# A nanobody against a Solirubrobacterales ABM domain protein

Our target is an ABM domain-containing protein from a Solirubrobacterales bacterium: MASLVVPAGGVIRVSCATFDPSRLAEVEQMLRDTATYLLPAIKRLNGMLGYYAGASPEGSVVAVSLWDSEDHAKQMASLKKMTVDARKDAEAVGVSPPTIVNHPLAWQI

Our starting binder is this nanobody: QVQLQESGGGLVQPGGSLRLSCAASGRISSDYSMSWFRQAPGKEREFVAVAFRSSGSIFYADSVQGRFTVSRDDAKNTVYLQMNSLKPEDTAVYYCAIKDYISAGSAKRYWGQGTQVTVSS

Predicted complex (target, then binder):
């Protein structure tokens, strides 16, 4: 069982987009490729507790991150150039513009 | 059809430096990224660095951050990799790659032939 504990006041950041399911393999490769340059910068941010990404066979791709506060989750905006570059690589395989929403933590187990 | 020509590889002692070049020729759109990858014998190819033309961003793998520097000459479609403080684990064939962003939903990727870098005492 994972022992990650998000403190009170923590935030779940969700970035979700869609793609043509027939391109699943390309999207999976894009996720691996972009991680090589994206994750080092994200790991340097304060208060990041976890970062996860995945693509479903149904044509949904998601990045979920956990933060100890909303202020720390907002640091993702300071990576504008990097997120623009990752967006370009995602667009190249047909991934739609994402919807990004921060969710205050309601509970965890 | 893009052709990539790497150069600058060789043998160097630990702590030494090398500068790799990658020149791209042929038809490339106005927007592309140029990357360095490396592959040691029996290992998977790993990312080293990428330079994005439109944003000007340059990113590095953790293993080379602070030791390697990418620069580029956009007029010549050439990217350089300055490798300092070289270590034996940097020994690999270094490949240049370009990703040409043709349109939304489409990109073409091209690979060079590679140049050998060997770090050994």
């Amino acid at each position: 069982m994972a022992s990650l504990v998000v403190p009170a006041g923590g935030v779940i950041r969700v970035s979700c987009a869609t793609f043509d399911p027939s391109r699943l393999a390309e999207v999976e490769q894009m996720l691996r490729d972009t991680a090589t340059y994206l994750l080092p910068a994200i790991k340097r941010l304060n208060g990041m507790l976890g970062y996860y990404a995945g693509a479903s066979p149904e044509g949904s791709v998601v990045a979920v991150s956990l933060w100890d506060s909303e202020d720390h989750a907002k640091q993702m905006a300071s990576l504008k150039k990097m997120t623009v570059d990752a967006r370009k690589d995602a667009e190249a395989v047909g991934v739609s513009p994402p919807t990004i929403v921060n969710h205050p933590l309601a509970w965890q187990i | 059809q893009v052709q990539l020509q790497e150069s600058g590889g060789g043998l160097v002692q630990p702590g030494g430096s090398l500068r790799l070049s990658c020149a791209a020729s042929g038809r490339i759109s106005s927007d592309y990224s140029m990357s360095w990858f490396r592959q040691a014998p029996g290992k998977e190819r790993e990312f080293v660095a990428v330079a994005f033309r439109s944003s000007g961003s340059i990113f590095y793998a953790d293993s080379v951050q602070g030791r390697f520097t990418v620069s580029r000459d956009d007029a010549k479609n050439t990217v350089y990799l300055q490798m300092n403080s070289l270590k034996p684990e940097d020994t690999a064939v270094y490949y240049c790659a370009i990703k040409d962003y043709i349109s939304a939903g489409s990109a073409k990727r091209y690979w060079g032939q590679g140049t050998q870098v060997t770090v050994s005492s």

Residues are numbered sequentially along each chain, without an antibody numbering scheme. Every structure and binding effect we discuss comes from prediction, and none has been measured.

## The site

The nanobody sits on a mostly helical surface of the target. The target's Tyr37 and Met82 offer nonpolar surface to CDR2 and the neighbouring framework. Alongside them are the target's charged Asp85, Lys88 and Asp89, while CDR3 extends to its Arg23, Asp33, Glu91 and Ala92.

Each mutant is built from the best design so far, which we call the reference, and compared with it. At first, that is the starting nanobody.

## CDR2 and the target's Asp85 and Lys88

We begin with S54E and F59Y, which together are expected to raise affinity for the target substantially. The binder's Ser54 only grazes the target's Lys88, whereas glutamate forms a salt bridge with it. At binder position 59, tyrosine keeps the phenylalanine's packing against the target's Tyr37, Met82 and Asp85, and adds hydrogen bonds to Asp85 and the Met82 backbone.

Both mutations give a polar target group a partner, though this comparison cannot divide the credit. We carry both forward in a new reference.

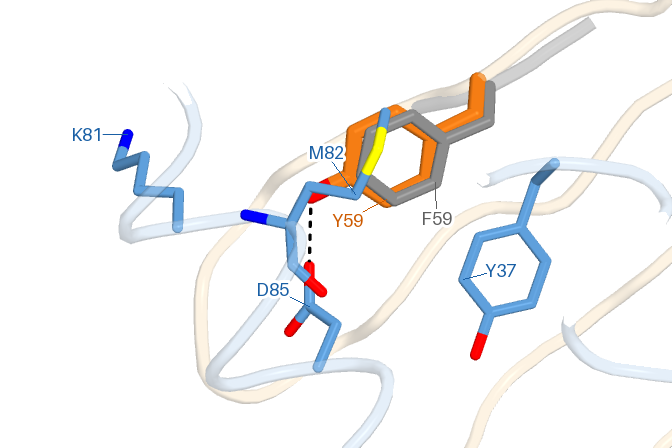
F59Y beside target Tyr37, Lys81, Met82 and Asp85, with the old side chain in gray, the new one in orange and target residues in blue. The close-ups each come from a single predicted structure, whose polar contacts are dashed; a bond that most other predictions lack is treated as absent in the text.

## CDR3, from Arg23 to Val93 of the target

Against the target, the G105T mutant is predicted to perform better than the reference. Like the glycine, threonine hydrogen-bonds through its backbone to the target's Arg23. A backbone hydrogen bond with target Glu91 disappears, while the binder's Arg109 regains a salt bridge to target Asp33 seen in the starting design.

The local contacts do not explain the gain, although threonine, being less flexible than glycine, may steady the loop. G105T joins the reference.

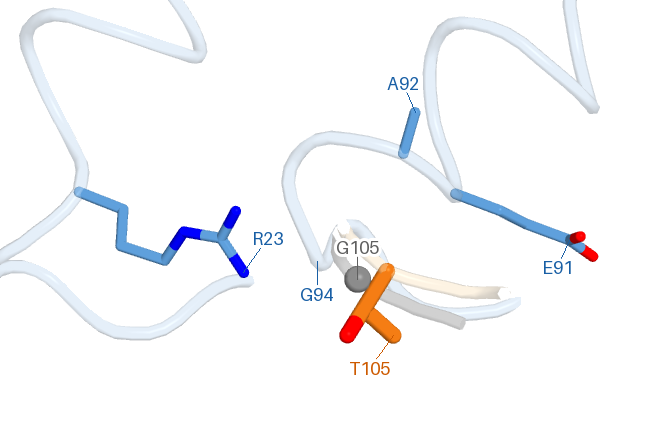
G105T with target Arg23, Glu91, Ala92 and Gly94.

Introducing A107N into the binder sharply lowers its predicted affinity. The alanine makes only glancing contact with target Ala92. Asparagine rests against target Val93, and the binder's Ser55 picks up contact with target Lys81, but its Ser106 loses a backbone hydrogen bond to Ala92. A polar amide is probably a poor match for this nonpolar spot and may displace the loop. We keep Ala107.

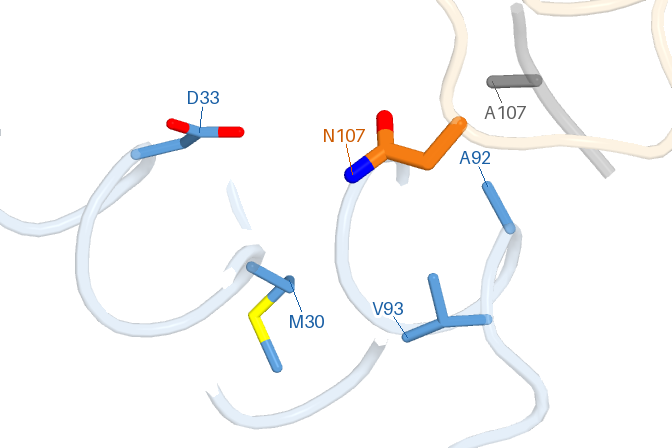
A107N with target Met30, Asp33, Ala92 and Val93.

## Binder positions in CDR2 and CDR3

F52L and T105Q together are expected to lower affinity severely. In the reference, the binder's Phe52 lies against target Tyr37 and Asp85, and its Thr105 backbone bonds to target Arg23. The mutant cannot be placed on the target with confidence, so we have no new contacts to read and cannot yet blame either mutation. Neither is kept.

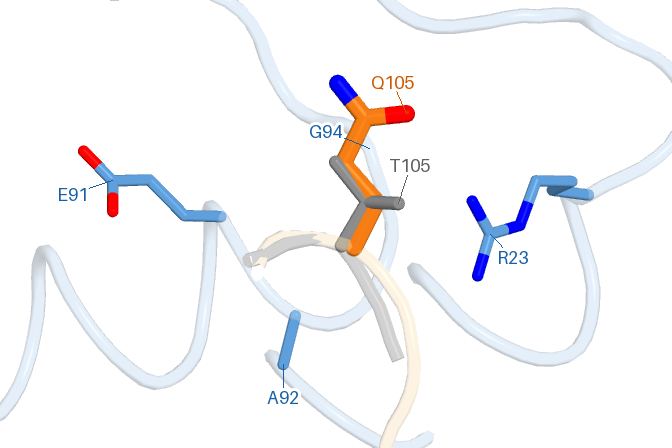
T105Q with target Arg23, Glu91, Ala92 and Gly94.

The mutant carrying T105D and S106G is predicted to perform worse than the reference. We might imagine the new aspartate pairing with target Arg23, but it finds no stable partner, and the threonine's backbone bond to Arg23 is gone. Glycine at binder position 106 merely brushes target Ala92, where serine made a backbone hydrogen bond. Side-chain changes can evidently disturb backbone contacts, perhaps here by loosening the loop. The reference stands.

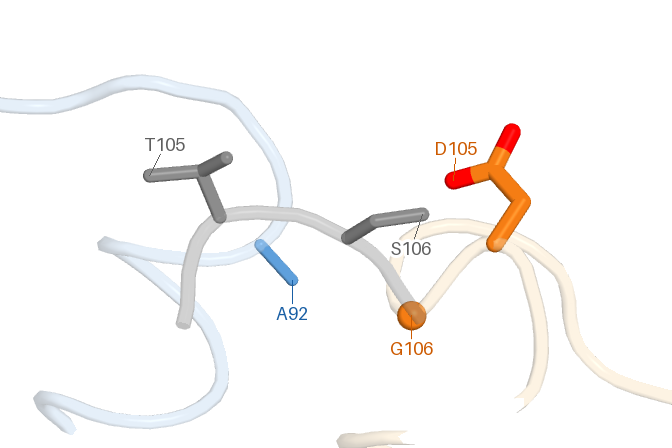
T105D and S106G near target Ala92, with the old binder superimposed on the new pose.

Introducing Y59I lowers the binder's predicted affinity. Isoleucine still reaches target Tyr37 and Met82, but it gives up the tyrosine's packing on target Asp85 and its hydrogen bonds to Asp85 and the Met82 backbone. Hydrophobic contact seems to be only part of what this position needs, and Tyr59 stays.

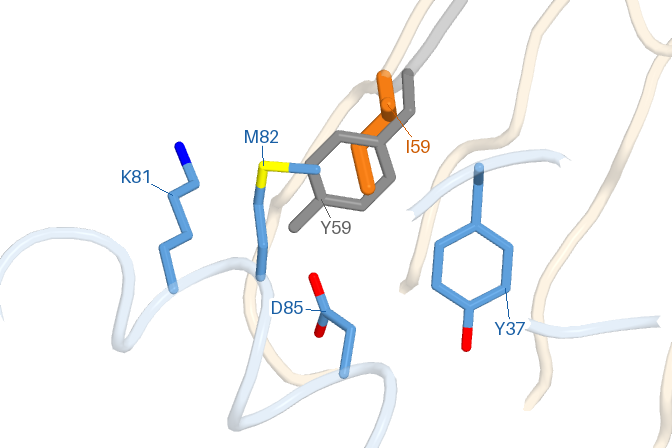
Y59I with target Tyr37, Lys81, Met82 and Asp85.

Y59D combined with A107G is expected to lower affinity steeply. The aspartate touches target Tyr37 and Lys81 and forms a salt bridge with that lysine. However, it loses the tyrosine's hydrogen bonds and Met82 packing, and it puts a negative charge beside target Asp85.

The new glycine, like the alanine, hardly contacts target Ala92, and the binder's Thr105 and Ser106 lose their backbone bonds to the target. Charge repulsion and a looser CDR3 could both contribute, so we keep neither mutation.

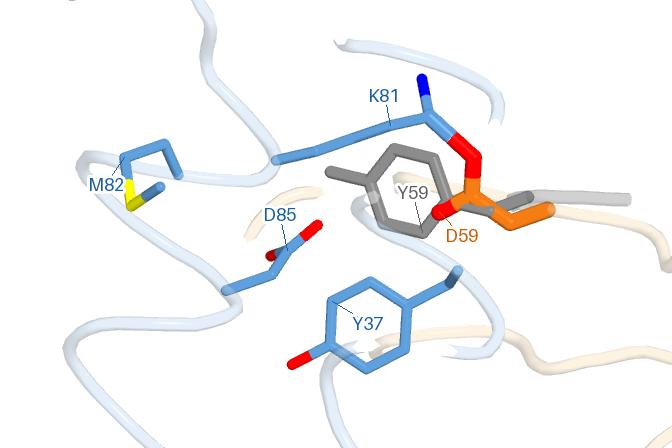
Y59D with target Tyr37, Lys81, Met82 and Asp85.

## The target's Tyr37, Asp85 and Asp89

Against the target, the F52M mutant is predicted to do worse than the reference. Methionine lies against target Tyr37 and Asp85, just as phenylalanine does, so the contacts alone do not account for the drop. A flat, rigid ring may fit this space more snugly than a flexible chain. We keep Phe52.

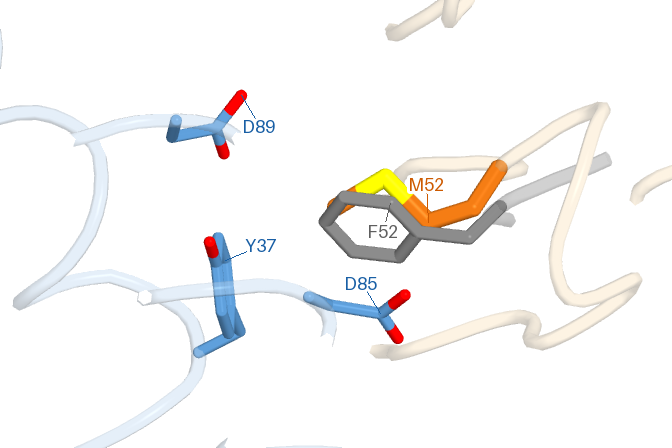
F52M with target Tyr37, Asp85 and Asp89.

Introducing F52H causes a large fall in predicted affinity. Histidine retains the phenylalanine's contact with target Asp85 but loses the one with Tyr37. Being aromatic is apparently not enough, and this smaller, more polar ring probably covers the target's tyrosine poorly. Phe52 again stays.

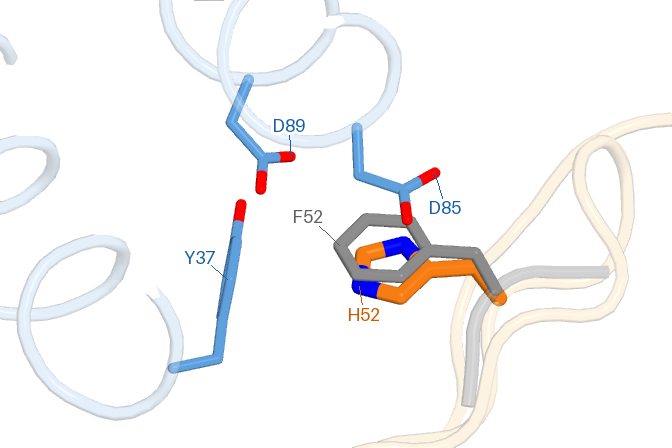
F52H with target Tyr37, Asp85 and Asp89.

F52K together with Y101F is expected to lower affinity. Lysine's long chain preserves the packing on target Tyr37 and Asp85, and its tip adds a salt bridge to Asp89, although the binder's Phe47 comes away from Tyr37. At binder position 101, phenylalanine still packs against target Lys88 and Ala92 but lacks the hydroxyl that bonded to Asp89.

The new salt bridge does not seem to repay these losses, whose separate costs we cannot tell. The reference is unchanged.

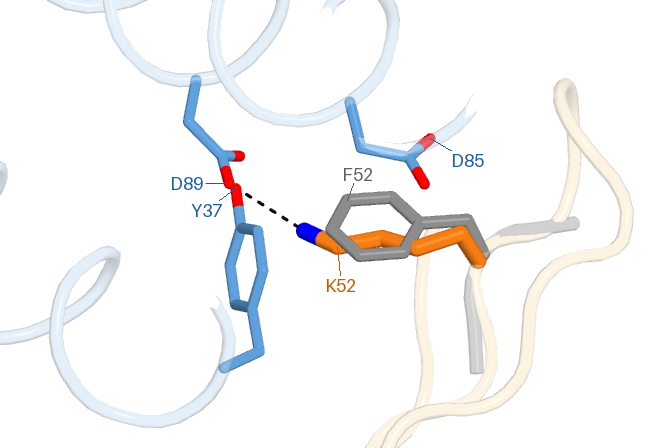
F52K with target Tyr37, Asp85 and Asp89.

## CDR3 beside the target's Asp33 and Ala92

The K99R mutant is predicted to perform worse than the reference. In this comparison, both lysine and arginine form salt bridges with target Asp33 and Asp89, which leaves the difference unexplained. The broader guanidinium group may be harder to accommodate between them. We keep Lys99.

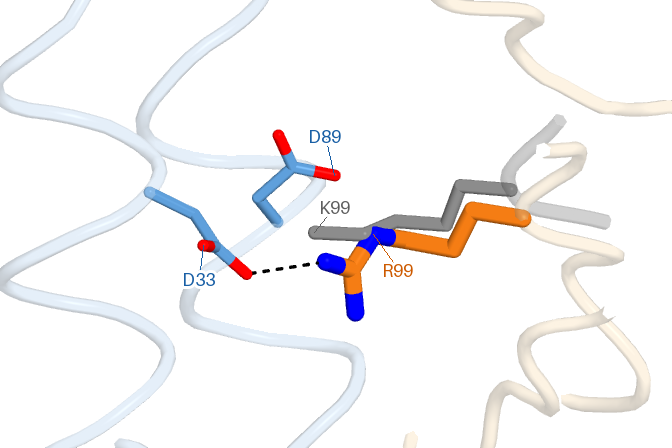
K99R with target Asp33 and Asp89.

Introducing S106A leaves predicted affinity about where it was. Alanine makes the same backbone hydrogen bond to target Ala92 as serine does. This suggests that the serine hydroxyl adds little and that the position of the main chain is what counts. With no clear gain, the reference retains Ser106.

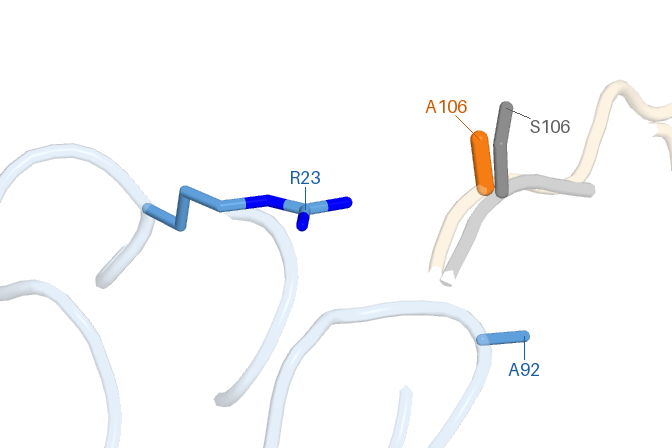
S106A with target Arg23 and Ala92.

## The target's helix from Lys81 to Val93

Y59F and A104V together are expected to lower affinity considerably. Phenylalanine stays against target Tyr37 and Asp85, but the tyrosine's hydrogen bonds and its contact with Met82 are lost. Valine presses on target Glu91, where the binder's Ala104 only skimmed Glu91 and Ala92. The added contact does not rescue the pair, and neither mutation is kept.

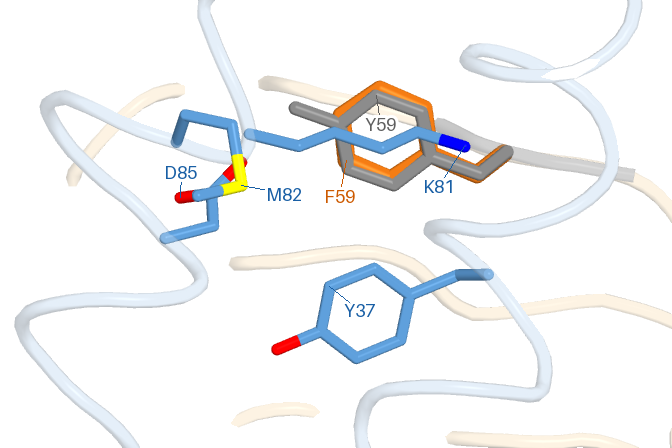
Y59F, from the mutant also carrying A104V, with target Tyr37, Lys81, Met82 and Asp85.

With Y59F alone, the mutant is predicted to perform worse than the reference. The ring still packs on target Tyr37, Met82 and Asp85, and only the hydrogen bonds are missing. That isolates the value of the hydroxyl and supports a share for F59Y in our earlier gain.

The drop is also smaller than with A104V present, so valine appears to carry its own cost, perhaps by crowding the loop. Tyr59 remains.

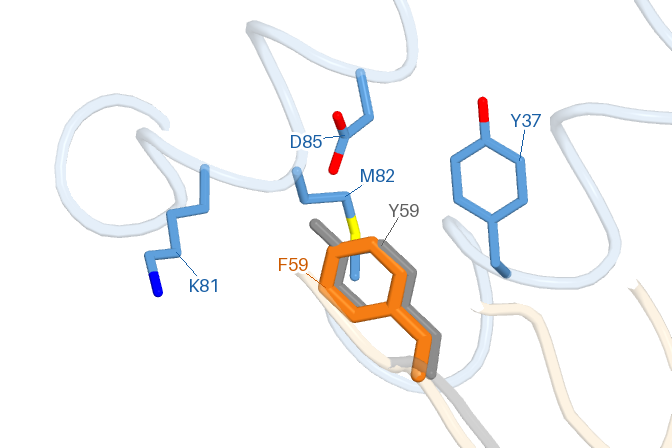
Y59F alone, with target Tyr37, Lys81, Met82 and Asp85.

Introducing F52L on its own lowers predicted affinity sharply. Leucine touches target Asp85 but loses the phenylalanine's contact with Tyr37. The effect spreads through the binder: Phe47 also leaves Tyr37, Ser57 loses its hydrogen bond to Asp85, and Tyr59 loses its bond to the Met82 backbone.

We can infer that Phe52 helps seat its neighbours, and we keep it. F52L could also account for the earlier large drop with T105Q, whose own effect remains unknown.

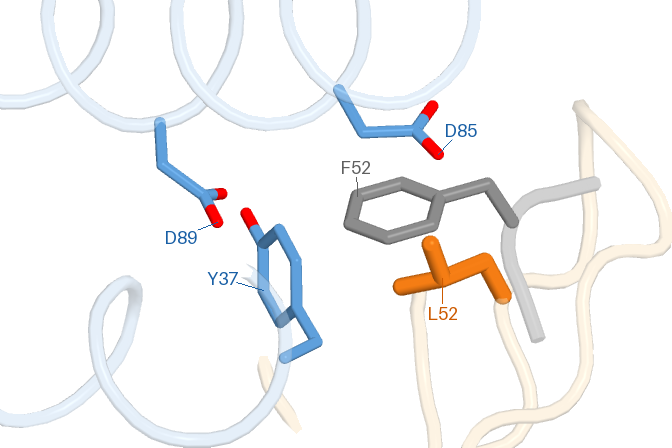
F52L with target Tyr37, Asp85 and Asp89.

A107L in the binder is expected to raise affinity for the target. Leucine packs against target Ala92, which the alanine scarcely reached. The binder's Ala104 also gains a backbone hydrogen bond with Ala92, and its Arg109 settles against target Gln29.

Recall that asparagine, of similar size, fares much worse here. The contrast suggests that this spot rewards nonpolar bulk. A107L is carried into the reference.

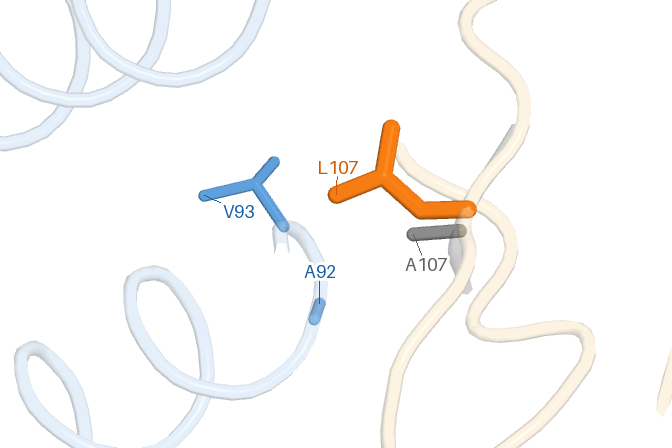
A107L with target Ala92 and Val93.

Against the target, the F52E mutant is predicted to perform far worse than this reference. Phenylalanine now packs on target Tyr37, Asp85 and Asp89. Glutamate gives up that packing and brings its negative charge close to both aspartates. The binder's Phe47 and Val50 lose Tyr37, and its Tyr59 loses the bond to the Met82 backbone. Repulsion probably compounds the loss of the ring, so Phe52 stays.

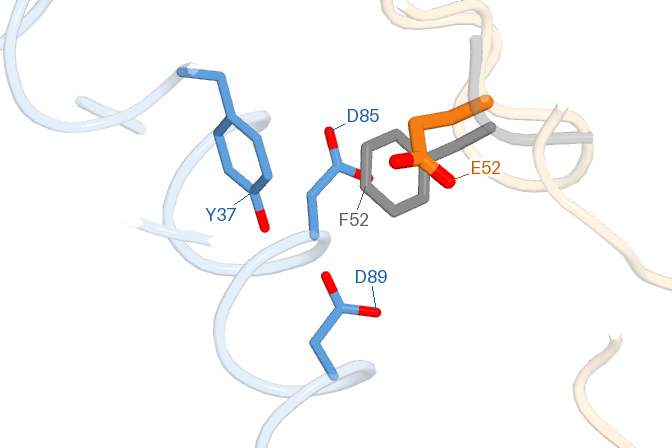
F52E with target Tyr37, Asp85 and Asp89.

Introducing S106P and L107I together greatly lowers predicted affinity. Proline, which has no backbone NH to donate, loses the serine's hydrogen bond with target Ala92 and only brushes target Arg23 and Glu26. Isoleucine packs on Ala92, as leucine does.

The binder's Ala104 and Thr105 lose their backbone bonds too, and its Phe52 leaves target Asp89, while its Asp62 and Tyr101 gain packing on target Pro40 and Asp89, respectively. A loop distorted by proline is plausible, but we cannot exclude a cost from isoleucine. Neither is kept.

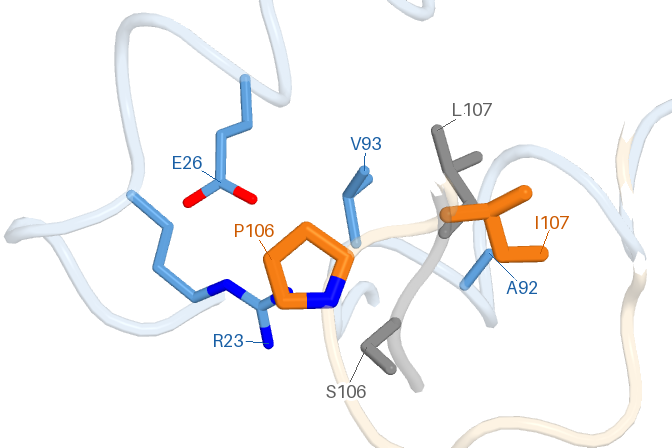
S106P and L107I with target Arg23, Glu26, Ala92 and Val93.

S106Y is expected to lower affinity by a wide margin. Tyrosine packs on target Ala92, but the backbone hydrogen bonds to that residue from binder positions 106 and 104 are lost. The binder's Phe52 leaves target Asp89, and its Arg109 leaves Gln29. The binder's Asp62 and Tyr101 again gain packing, apparently without making up the difference. The large ring probably pushes the loop out of register, and we keep Ser106.

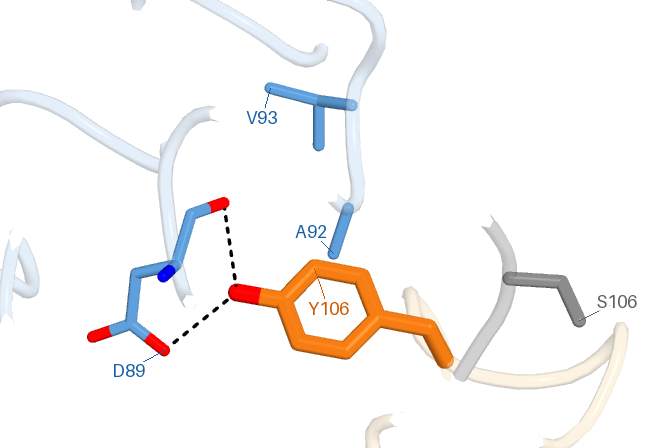
S106Y with target Asp89, Ala92 and Val93, the old binder superimposed on the new pose.

## What the target wants from a binder

The best design overall carries S54E, F59Y, G105T and A107L. It is predicted to bind far better than the starting nanobody, and its interface is modelled with confidence.

Here is its sequence: QVQLQESGGGLVQPGGSLRLSCAASGRISSDYSMSWFRQAPGKEREFVAVAFRESGSIYYADSVQGRFTVSRDDAKNTVYLQMNSLKPEDTAVYYCAIKDYISATSLKRYWGQGTQVTVSS

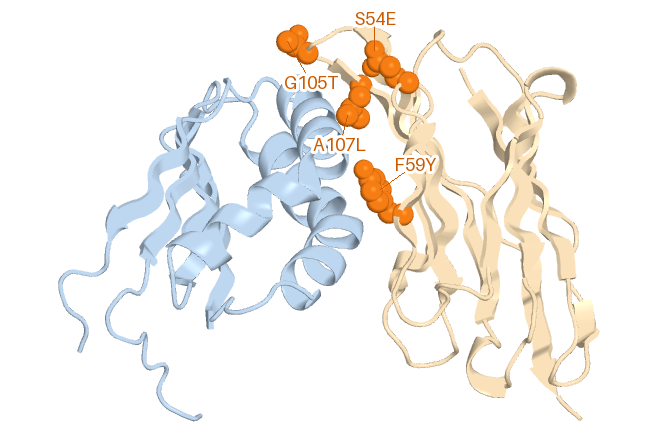
The whole final complex, with the target in pale blue, the binder in pale orange and the side chains that differ from the start as orange spheres.

Around the target's Tyr37, Met82 and Asp85, the predictions favor phenylalanine at binder position 52 and tyrosine at 59. Every replacement at 52 fares worse, especially those that lose Tyr37. At 59, the ring supplies packing and the hydroxyl supplies hydrogen bonds.

Among the charged contacts, the predictions favor lysine over arginine at binder position 99, facing target Asp89. The favored design also has Glu54 paired with target Lys88 and Tyr101 bonded to Asp89, although neither position is tested alone.

Along CDR3, the predictions favor a backbone that can hydrogen-bond to the target's Arg23 and Ala92. That goes with alanine at binder position 104, threonine at 105, a small serine or alanine at 106, and nonpolar leucine at 107.

They disfavor acidic side chains at binder positions 52 and 59, close to the target's Asp85, as well as a bulky ring at 106 and a polar amide at 107. On this target, a new contact tends to help in the predictions only when the core packing and backbone pairing around it survive.